# Antibody variants against a Planctomycetota antibiotic biosynthesis monooxygenase

The starting design is an antibody Fv that sits along a helical, glutamine-rich surface of an antibiotic biosynthesis monooxygenase from Planctomycetota and reaches a neighbouring strand. All structures and outcomes here are computed, and none comes from an assay.

Target: MIHVLAQIIVKPGQKEKVLEEFLKIVDQVRAEPGCLEYGAAVEIPSGIPVQPPVRENVIHVIEKWESLEALQQHLQAAPLQTFLQQAGPSIEQIVASVLQPVGPSVY

Starting design: VH: EVQLVQSGAEVKKPGASVKVSCKASGYTFTGWLMHWVRQAPGQGLEWIGGIAPQSGTTIYRRKFQGRVTMTADTSTSTVYMELSSLRSEDTAVYYCARLDLISSAYWGQGTLVTVSS VL: DVQVTQSPSSLSASVGDRVTITCRSSQSIKEIFGLTPFSWYLHKPGKAPQLLIYEASKRASGVPDRFSGSGSGTDFTLTISSLQPEDFATYYCMQSQGAPITFGQGTKVEIK

Computed backbone of the complex, before any changes:
Amino acid sequence: MIHVLAQIIVKPGQKEKVLEEFLKIVDQVRAEPGCLEYGAAVEIPSGIPVQPPVRENVIHVIEKWESLEALQQHLQAAPLQTFLQQAGPSIEQIVASVLQPVGPSVY
Amino acid sequence: EVQLVQSGAEVKKPGASVKVSCKASGYTFTGWLMHWVRQAPGQGLEWIGGIAPQSGTTIYRRKFQGRVTMTADTSTSTVYMELSSLRSEDTAVYYCARLDLISSAYWGQGTLVTVSS
Amino acid sequence: DVQVTQSPSSLSASVGDRVTITCRSSQSIKEIFGLTPFSWYLHKPGKAPQLLIYEASKRASGVPDRFSGSGSGTDFTLTISSLQPEDFATYYCMQSQGAPITFGQGTKVEIK
Repeated sequence: MIHVLAQIIVKPGQKEKVLEEFLKIVDQVRAEPGCLEYGAAVEIPSGIPVQPPVRENVIHVIEKWESLEALQQHLQAAPLQTFLQQAGPSIEQIVASVLQPVGPSVY
Repeated sequence: EVQLVQSGAEVKKPGASVKVSCKASGYTFTGWLMHWVRQAPGQGLEWIGGIAPQSGTTIYRRKFQGRVTMTADTSTSTVYMELSSLRSEDTAVYYCARLDLISSAYWGQGTLVTVSS
Repeated sequence: DVQVTQSPSSLSASVGDRVTITCRSSQSIKEIFGLTPFSWYLHKPGKAPQLLIYEASKRASGVPDRFSGSGSGTDFTLTISSLQPEDFATYYCMQSQGAPITFGQGTKVEIK
């Protein structure tokens, strides 16, 4: 099992458009072989002192995949490619951390 | 092996419509975008649009918006492209293609569409 | 929309010549997951386009090593180190960063 923490850095004023396009494909991605979790989140002001200032133009994607092979197939699959085709002009950058869990898994 | 097999050549009059088919085999049809690209005589390659076969989501180049319709039949693994209100400048070879982000591309054999009076 | 301008539009060359074709995009081609969505195709009359180079610099399966691609951002280059008889064709670059996918206008490589 692997975890992915991705950040979609959107161009100014484009967050809602990018979220709309992302949400259209989420259910399809969750149905892909080896997808365990896949979802978007945005930063909120929490009042927790260690939280940095909220970034308004960032969408987080929190993912879990059975294997690296499943993730690699996802990167070429129609749902993600549809999102990139539609939202690509509104995106400044996509960065990701591909992570191996350490210690006992609840799965 | 991946194969894309297109319908045969068409001759049409201006103002008519044409519907070109592309039957896919050798891969999971619903997992990949299908694109359409054309080449008019003496011209370069021109992307028309694409379709996600499972959802039916389409993306069209702006100049074709309103004249092109792409559909997919998952039961036959076939994509269709219909172009309406044909003009002489729509005379071209039309290709279906799976244009992967990385490593590979697969093209149909092309379908000549001739628009003449 | 991202326009891609290809040069030259045509060239004449002899077998064994080194050939260089360039493409310039109107916007920087951004990496998507560390991948550069920029490709080169070979096209001969009566045949489907053939992928030569993907990710700006990687040869597709079965493509001879005389073909190489380079570049990033706005400037991309295809090089044929020693032209062979089968290399006389029209070459296209393609960007696929997002819709619309756009091709260069083509470079026709002709026998001298």

Binder residues carry H: or L: for the heavy or light chain, and target residues have no prefix. Numbering is sequential along each chain.

In CDR-H1, H:Gly31 forms a backbone hydrogen bond with Ala78, and H:Leu33 rests against Ala78 and Gln81. H:Trp32 and H:Ile102 meet Gln76, H:Leu101 meets Gln81, and H:Thr57 and H:Ile59 cover Thr82, Gln85 and Gln86. L:Ala99 hydrogen-bonds to Gln85 through its backbone, while L:Ile32 and L:Phe33 occupy a hydrophobic patch of Leu75, Leu80, Leu84 and Ile94. Each step mutates the template, meaning the best design so far.

## Step 1: H:Ile102→Phe and L:Phe33→Tyr

With H:Ile102→Phe and L:Phe33→Tyr together, predicted binding improves. In CDR-H3, the phenylalanine keeps the Gln76 contact and reaches Leu75. In CDR-L1, the tyrosine retains Leu75, Leu80 and Ile94, adds Ala96, and makes a backbone hydrogen bond with Ile94. Fuller coverage of the hydrophobic patch is a plausible cause, though neither mutation can be credited alone. Both enter the template.

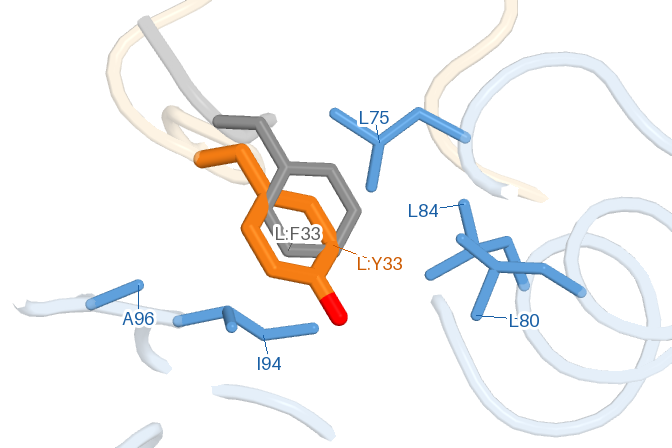
L:Phe33→Tyr beside Leu75, Leu80, Leu84, Ile94 and Ala96, with the old side chain gray, the new one orange and target residues blue. In every panel, a dashed line is a polar contact in that particular model; a bond that most other predictions lack is treated as absent in the text.

## Step 2: H:Trp32→Tyr

H:Trp32→Tyr versus the template: stronger predicted binding. Either ring lies against Gln76, but tyrosine also hydrogen-bonds to Gln73. A smaller aromatic with a polar tip may suit these glutamines better. The mutation is carried forward.

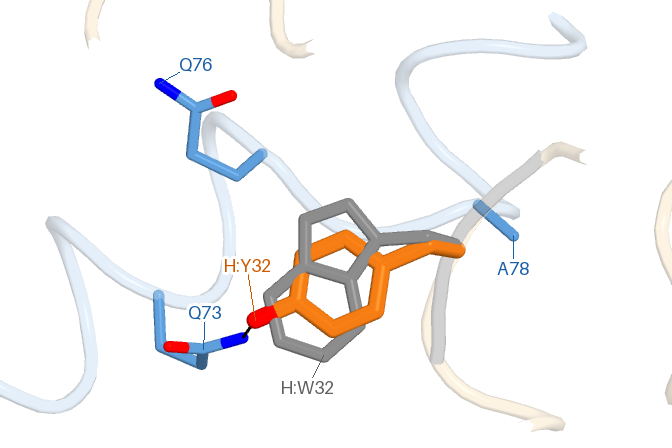
H:Trp32→Tyr with Gln73, Gln76 and Ala78.

## Step 3: H:Ala52→Gly

In the H:Ala52→Gly variant, modelled recognition of the target is poorer than in the template. This CDR-H2 alanine grazes Ala78 and Thr82, whereas glycine keeps no stable contact. Removing the methyl may leave a gap or loosen the loop. Alanine stays.

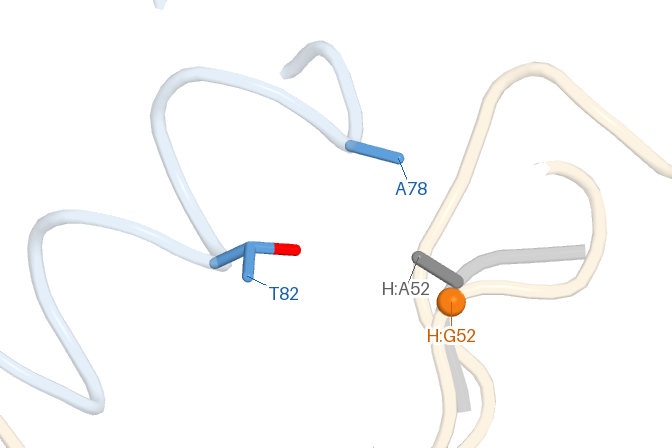
H:Ala52→Gly near Ala78 and Thr82.

## Step 4: H:Phe102→Tyr

Bottom line on H:Phe102→Tyr: predicted binding is essentially unaffected. In the current template the phenylalanine leans on Leu75, and tyrosine leans on Gln76 instead. Trading a nonpolar partner for a polar one appears to be an even exchange, and phenylalanine remains.

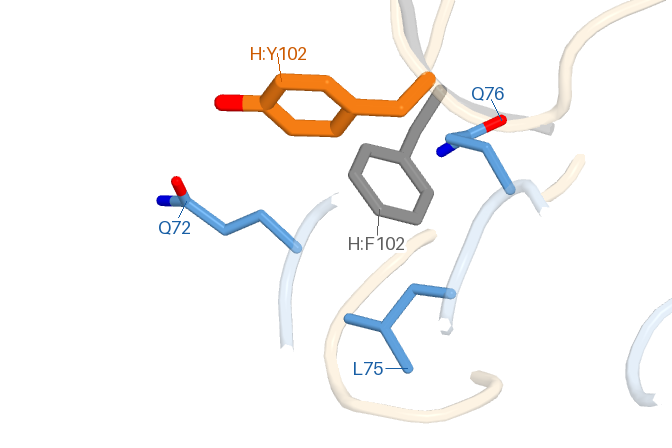
H:Phe102→Tyr with Gln72, Leu75 and Gln76.

## Step 5: H:Gly31→Asn and L:Ile101→Leu

With H:Gly31→Asn and L:Ile101→Leu, predicted binding suffers. Asparagine preserves the backbone bond to Ala78, and the CDR-L3 leucine brushes Gln85 as isoleucine does. Elsewhere, L:Tyr33 loses its backbone bond to Ile94, which suggests a shift in how the Fv sits. The cost cannot be assigned to either mutation, and both are dropped.

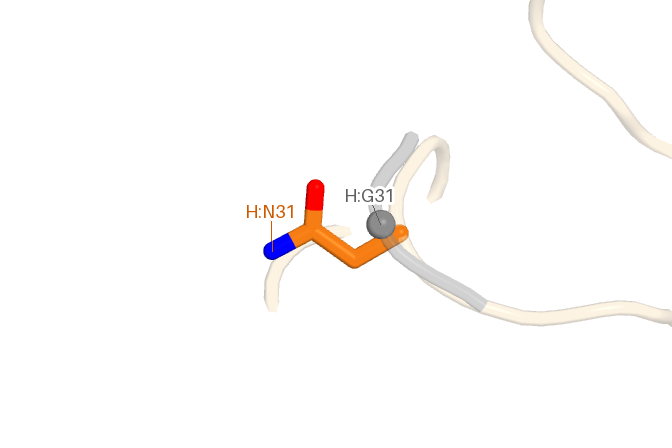
H:Gly31→Asn, with no target residue near enough to draw.

## Step 6: H:Ile59→Leu and H:Leu101→Lys

H:Ile59→Leu plus H:Leu101→Lys versus the template: far weaker predicted binding. The new CDR-H2 leucine still covers Gln85 and Gln86. In CDR-H3, lysine replaces packing against Gln81 with glancing contacts to Gln81, Leu84 and Gln85. A charge with no acidic partner could be costly here, although this pair does not isolate it. Neither mutation is kept.

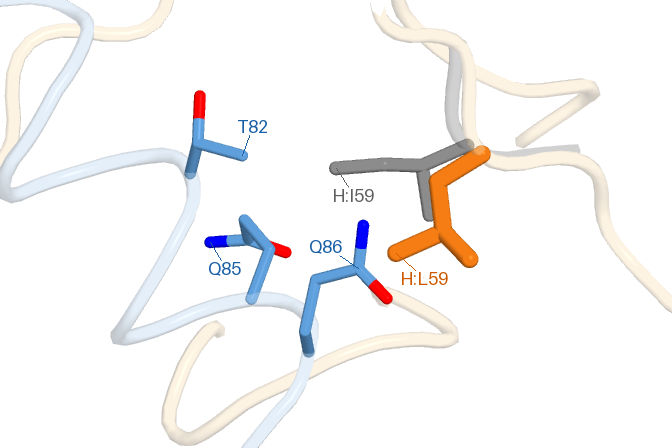
H:Ile59→Leu beside Thr82, Gln85 and Gln86.

## Step 7: L:Ala99→Thr

In the L:Ala99→Thr variant, computed recognition is far poorer than in the template. This CDR-L3 alanine nestles against Gln85 and hydrogen-bonds to it through the backbone. The threonine variant cannot be placed reliably on the target, so its contacts are unknown. A branched side chain may be too bulky for so close an approach. Alanine is retained.

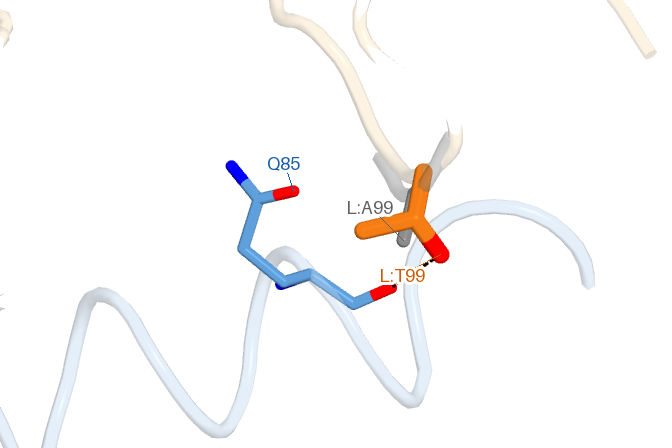
L:Ala99→Thr with Gln85.

## Step 8: L:Gln97→Asp

Bottom line on L:Gln97→Asp: little change in expected binding. The CDR-L3 glutamine only skims Leu84 and Gly88, and the shorter aspartate makes no lasting contact. These marginal contacts seem dispensable. The template is unchanged.

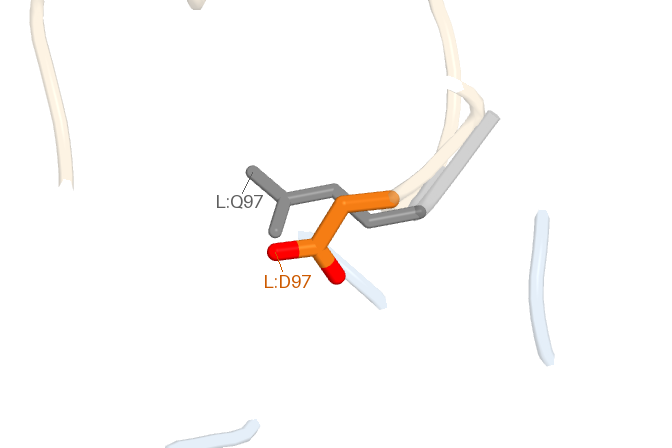
L:Gln97→Asp, with no target residue in drawing range.

## Step 9: H:Ser103→Gln

As for H:Ser103→Gln, predicted binding is about the same. Serine at this CDR-H3 position lightly touches Gln76, while glutamine finds no steady partner despite its greater reach. Serine stays.

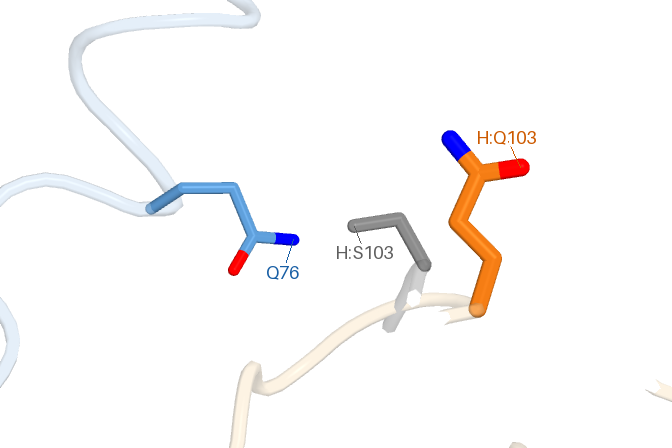
H:Ser103→Gln near Gln76.

## Step 10: H:Gly31→Ala

H:Gly31→Ala versus the template: roughly equivalent in predicted binding. The bond to Ala78 uses only backbone atoms and survives the added methyl. H:Tyr32 loses its hydrogen bond to Gln73 at no evident cost, so that bond alone may not explain step 2. Glycine remains.

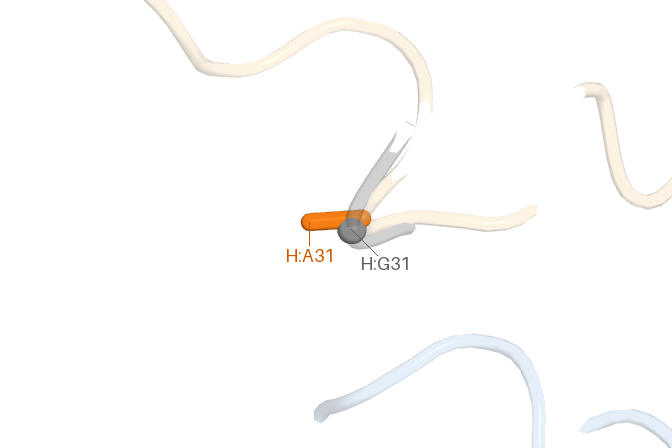
H:Gly31→Ala, with no target residue close enough to show.

## Step 11: H:Gly31→His

In the H:Gly31→His variant, modelled recognition about equals that of the template. Histidine keeps the Ala78 bond, lies against Gln73 and Ala77, and hydrogen-bonds to the Gln73 backbone. H:Tyr32 again lets go of Gln73. The added contacts bring no net gain, and the mutation is not adopted.

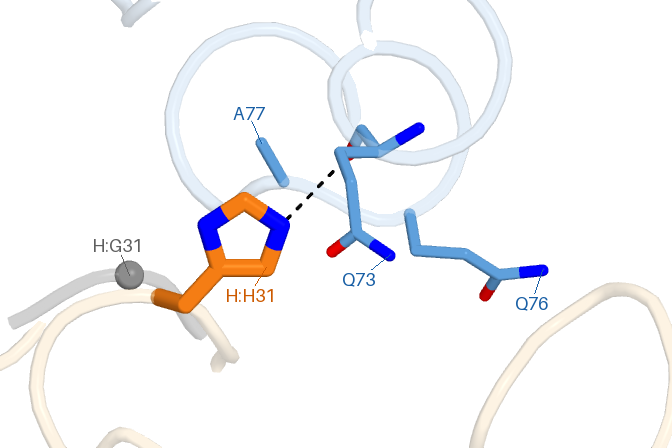
H:Gly31→His with Gln73, Gln76 and Ala77.

## Step 12: H:Leu33→Thr and H:Ile59→Leu

Bottom line on H:Leu33→Thr with H:Ile59→Leu: much poorer predicted binding. Threonine still touches Ala78 but exchanges packing against Gln81 for a hydrogen bond. H:Leu59 keeps Gln85 and Gln86, while L:Ala99 loses a backbone hydrogen bond to Gln85.

The new polar bond may be a poor substitute for leucine's bulk. However, H:Ile59→Leu is also present in the large loss of step 6, so it may contribute despite its unchanged partners. Both mutations are discarded.

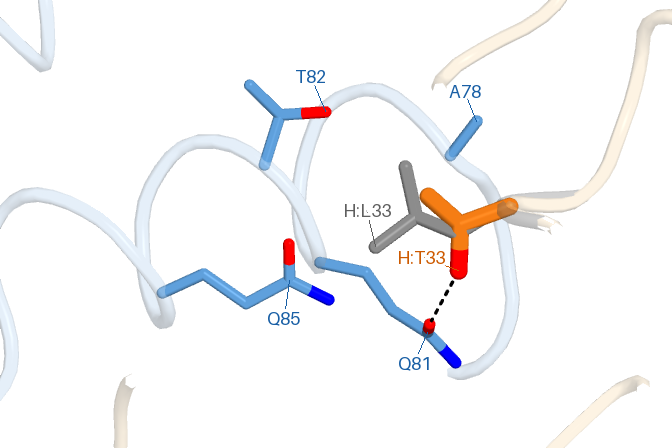
H:Leu33→Thr among Ala78, Gln81, Thr82 and Gln85.

## Step 13: H:Leu101→Ile

With H:Leu101→Ile, computed binding is largely unaffected. Both isomers rest against Gln81, suggesting that aliphatic bulk serves here with either branching pattern. The template keeps leucine.

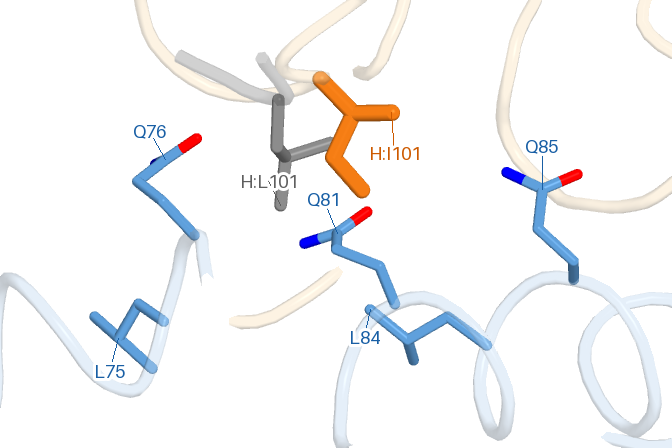
H:Leu101→Ile with Leu75, Gln76, Gln81, Leu84 and Gln85.

## Step 14: H:Asp100→Leu and H:Phe102→Met

H:Asp100→Leu plus H:Phe102→Met versus the template: comparable predicted binding. Leucine settles against Gln76, which aspartate scarcely reaches, and methionine keeps Leu75 while adding Gln76. A flexible hydrophobic chain can apparently stand in for the ring in this pairing, though opposing effects could be cancelling. Neither is carried forward.

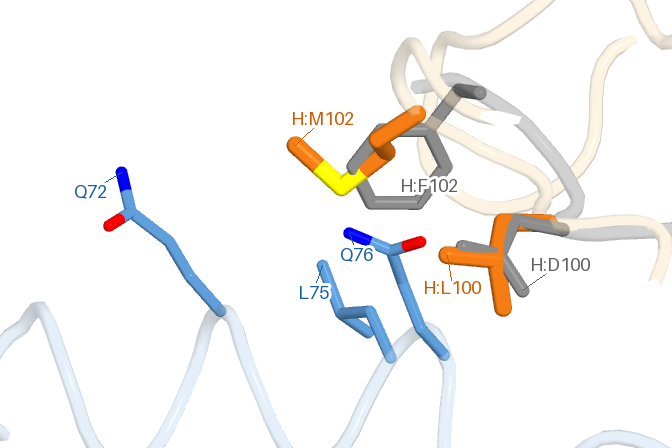
H:Phe102→Met and H:Asp100→Leu beside Gln72, Leu75 and Gln76.

## Step 15: H:Ser55→Asp

In the H:Ser55→Asp variant, predicted recognition is on a par with the template. The CDR-H2 aspartate turns a faint contact with Gln28 into a hydrogen bond, while the bond from H:Tyr32 to Gln73 disappears. A polar bond at the rim competes with water, which may limit its value. Serine is retained.

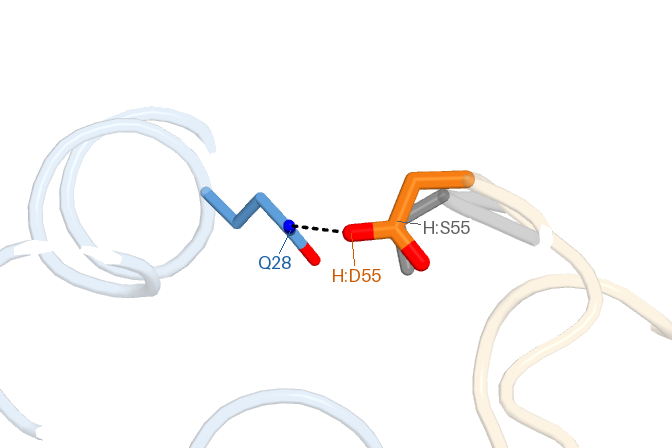
H:Ser55→Asp with Gln28.

## Step 16: H:Leu33→Val and H:Thr58→Ala

Bottom line on H:Leu33→Val with H:Thr58→Ala: poorer predicted binding. Valine still meets Ala78 and Gln81, and the CDR-H2 alanine gives up a slight contact with Gln86. As in step 12, L:Ala99 loses a backbone bond to Gln85. Both variants shorten H:Leu33, hinting that its length helps seat the helix, but neither tests it alone. The template stands.

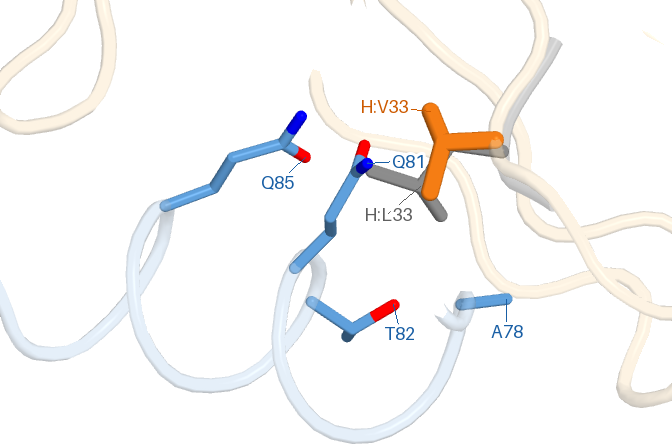
H:Leu33→Val among Ala78, Gln81, Thr82 and Gln85.

## Step 17: L:Ile32→Tyr

With L:Ile32→Tyr, predicted binding improves. In the template this CDR-L1 isoleucine contacts both Leu84 and Ile94, and tyrosine keeps the same partners. Elsewhere, the L:Ser96 backbone gains a hydrogen bond to Gln85. The broader ring may fill the space between helix and strand better and help settle CDR-L3. The mutation joins the template.

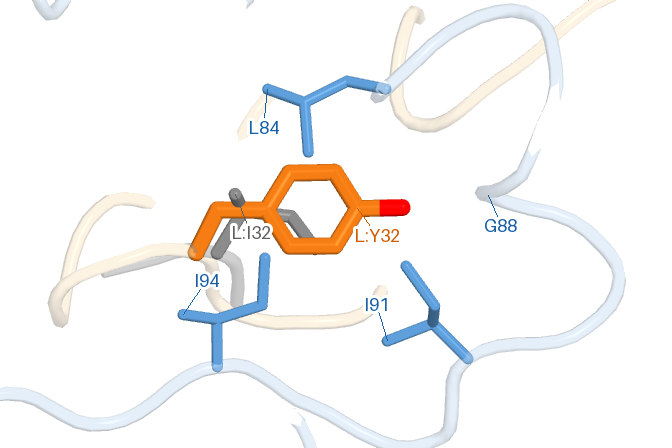
L:Ile32→Tyr with Leu84, Gly88, Ile91 and Ile94.

## Step 18: H:Ser103→His

H:Ser103→His versus the template: about equivalent in modelled binding. Serine now hydrogen-bonds to Gln76, and histidine has no persistent target contact, so that bond seems to contribute little. Serine stays.

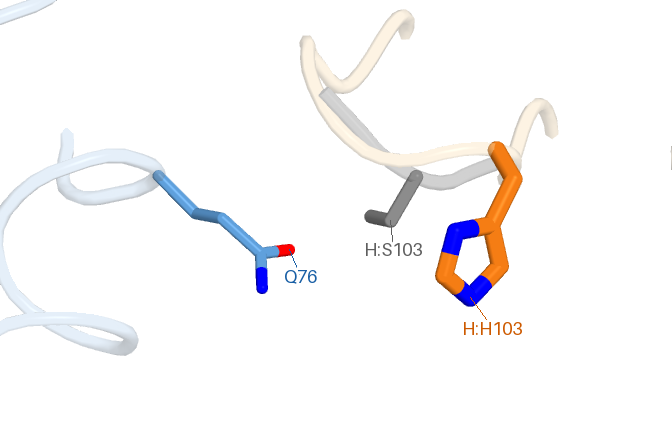
H:Ser103→His near Gln76.

## The final design

The best design is the one from step 17, carrying H:Trp32→Tyr, H:Ile102→Phe, L:Ile32→Tyr and L:Phe33→Tyr. It is predicted to bind far better than the start, and its interface is modelled with confidence.

Final design: VH: EVQLVQSGAEVKKPGASVKVSCKASGYTFTGYLMHWVRQAPGQGLEWIGGIAPQSGTTIYRRKFQGRVTMTADTSTSTVYMELSSLRSEDTAVYYCARLDLFSSAYWGQGTLVTVSS VL: DVQVTQSPSSLSASVGDRVTITCRSSQSIKEYYGLTPFSWYLHKPGKAPQLLIYEASKRASGVPDRFSGSGSGTDFTLTISSLQPEDFATYYCMQSQGAPITFGQGTKVEIK

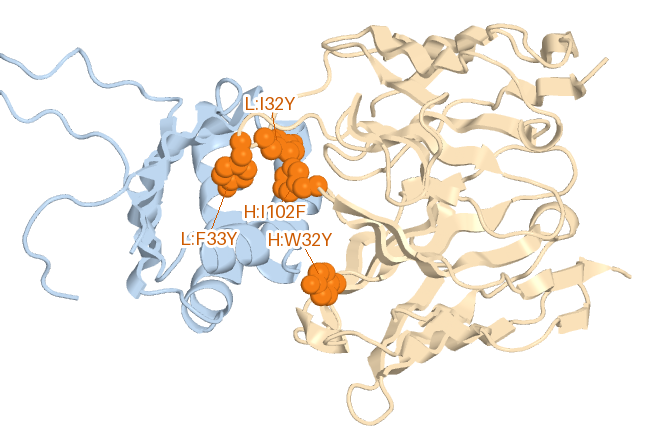
The whole final complex, with the target pale blue, the binder pale orange and side chains that differ from the start as orange spheres.

## What this target wants from a binder

The predictions favor aromatic coverage of the hydrophobic patch between helix and strand. L:Tyr32 covers Leu84 and Ile94, L:Tyr33 spans Leu75, Leu80, Ile94 and Ala96, and H:Phe102 meets Leu75, although tyrosine does about as well at that position. Backbone bonds from L:Glu31 and L:Tyr33 to Ile94 tie CDR-L1 to the strand.

Along the helical surface, they favor tyrosine over tryptophan at H:32 beside Gln76, leucine or isoleucine at H:101 against Gln81, and alanine at both H:52 and L:99, the latter bonded closely to Gln85. H:Leu33 and H:Ile59 are best preserved, though the evidence comes only from paired mutations.

The changes to avoid are threonine at L:99 and glycine at H:52 and, less certainly, lysine at H:101 or a shorter residue at H:33. The pairing of H:Asn31 with L:Leu101 is also disfavored. H:55, H:103 and L:97 tolerate the substitutions tried, and new hydrogen bonds from H:31 or H:55 bring no predicted gain.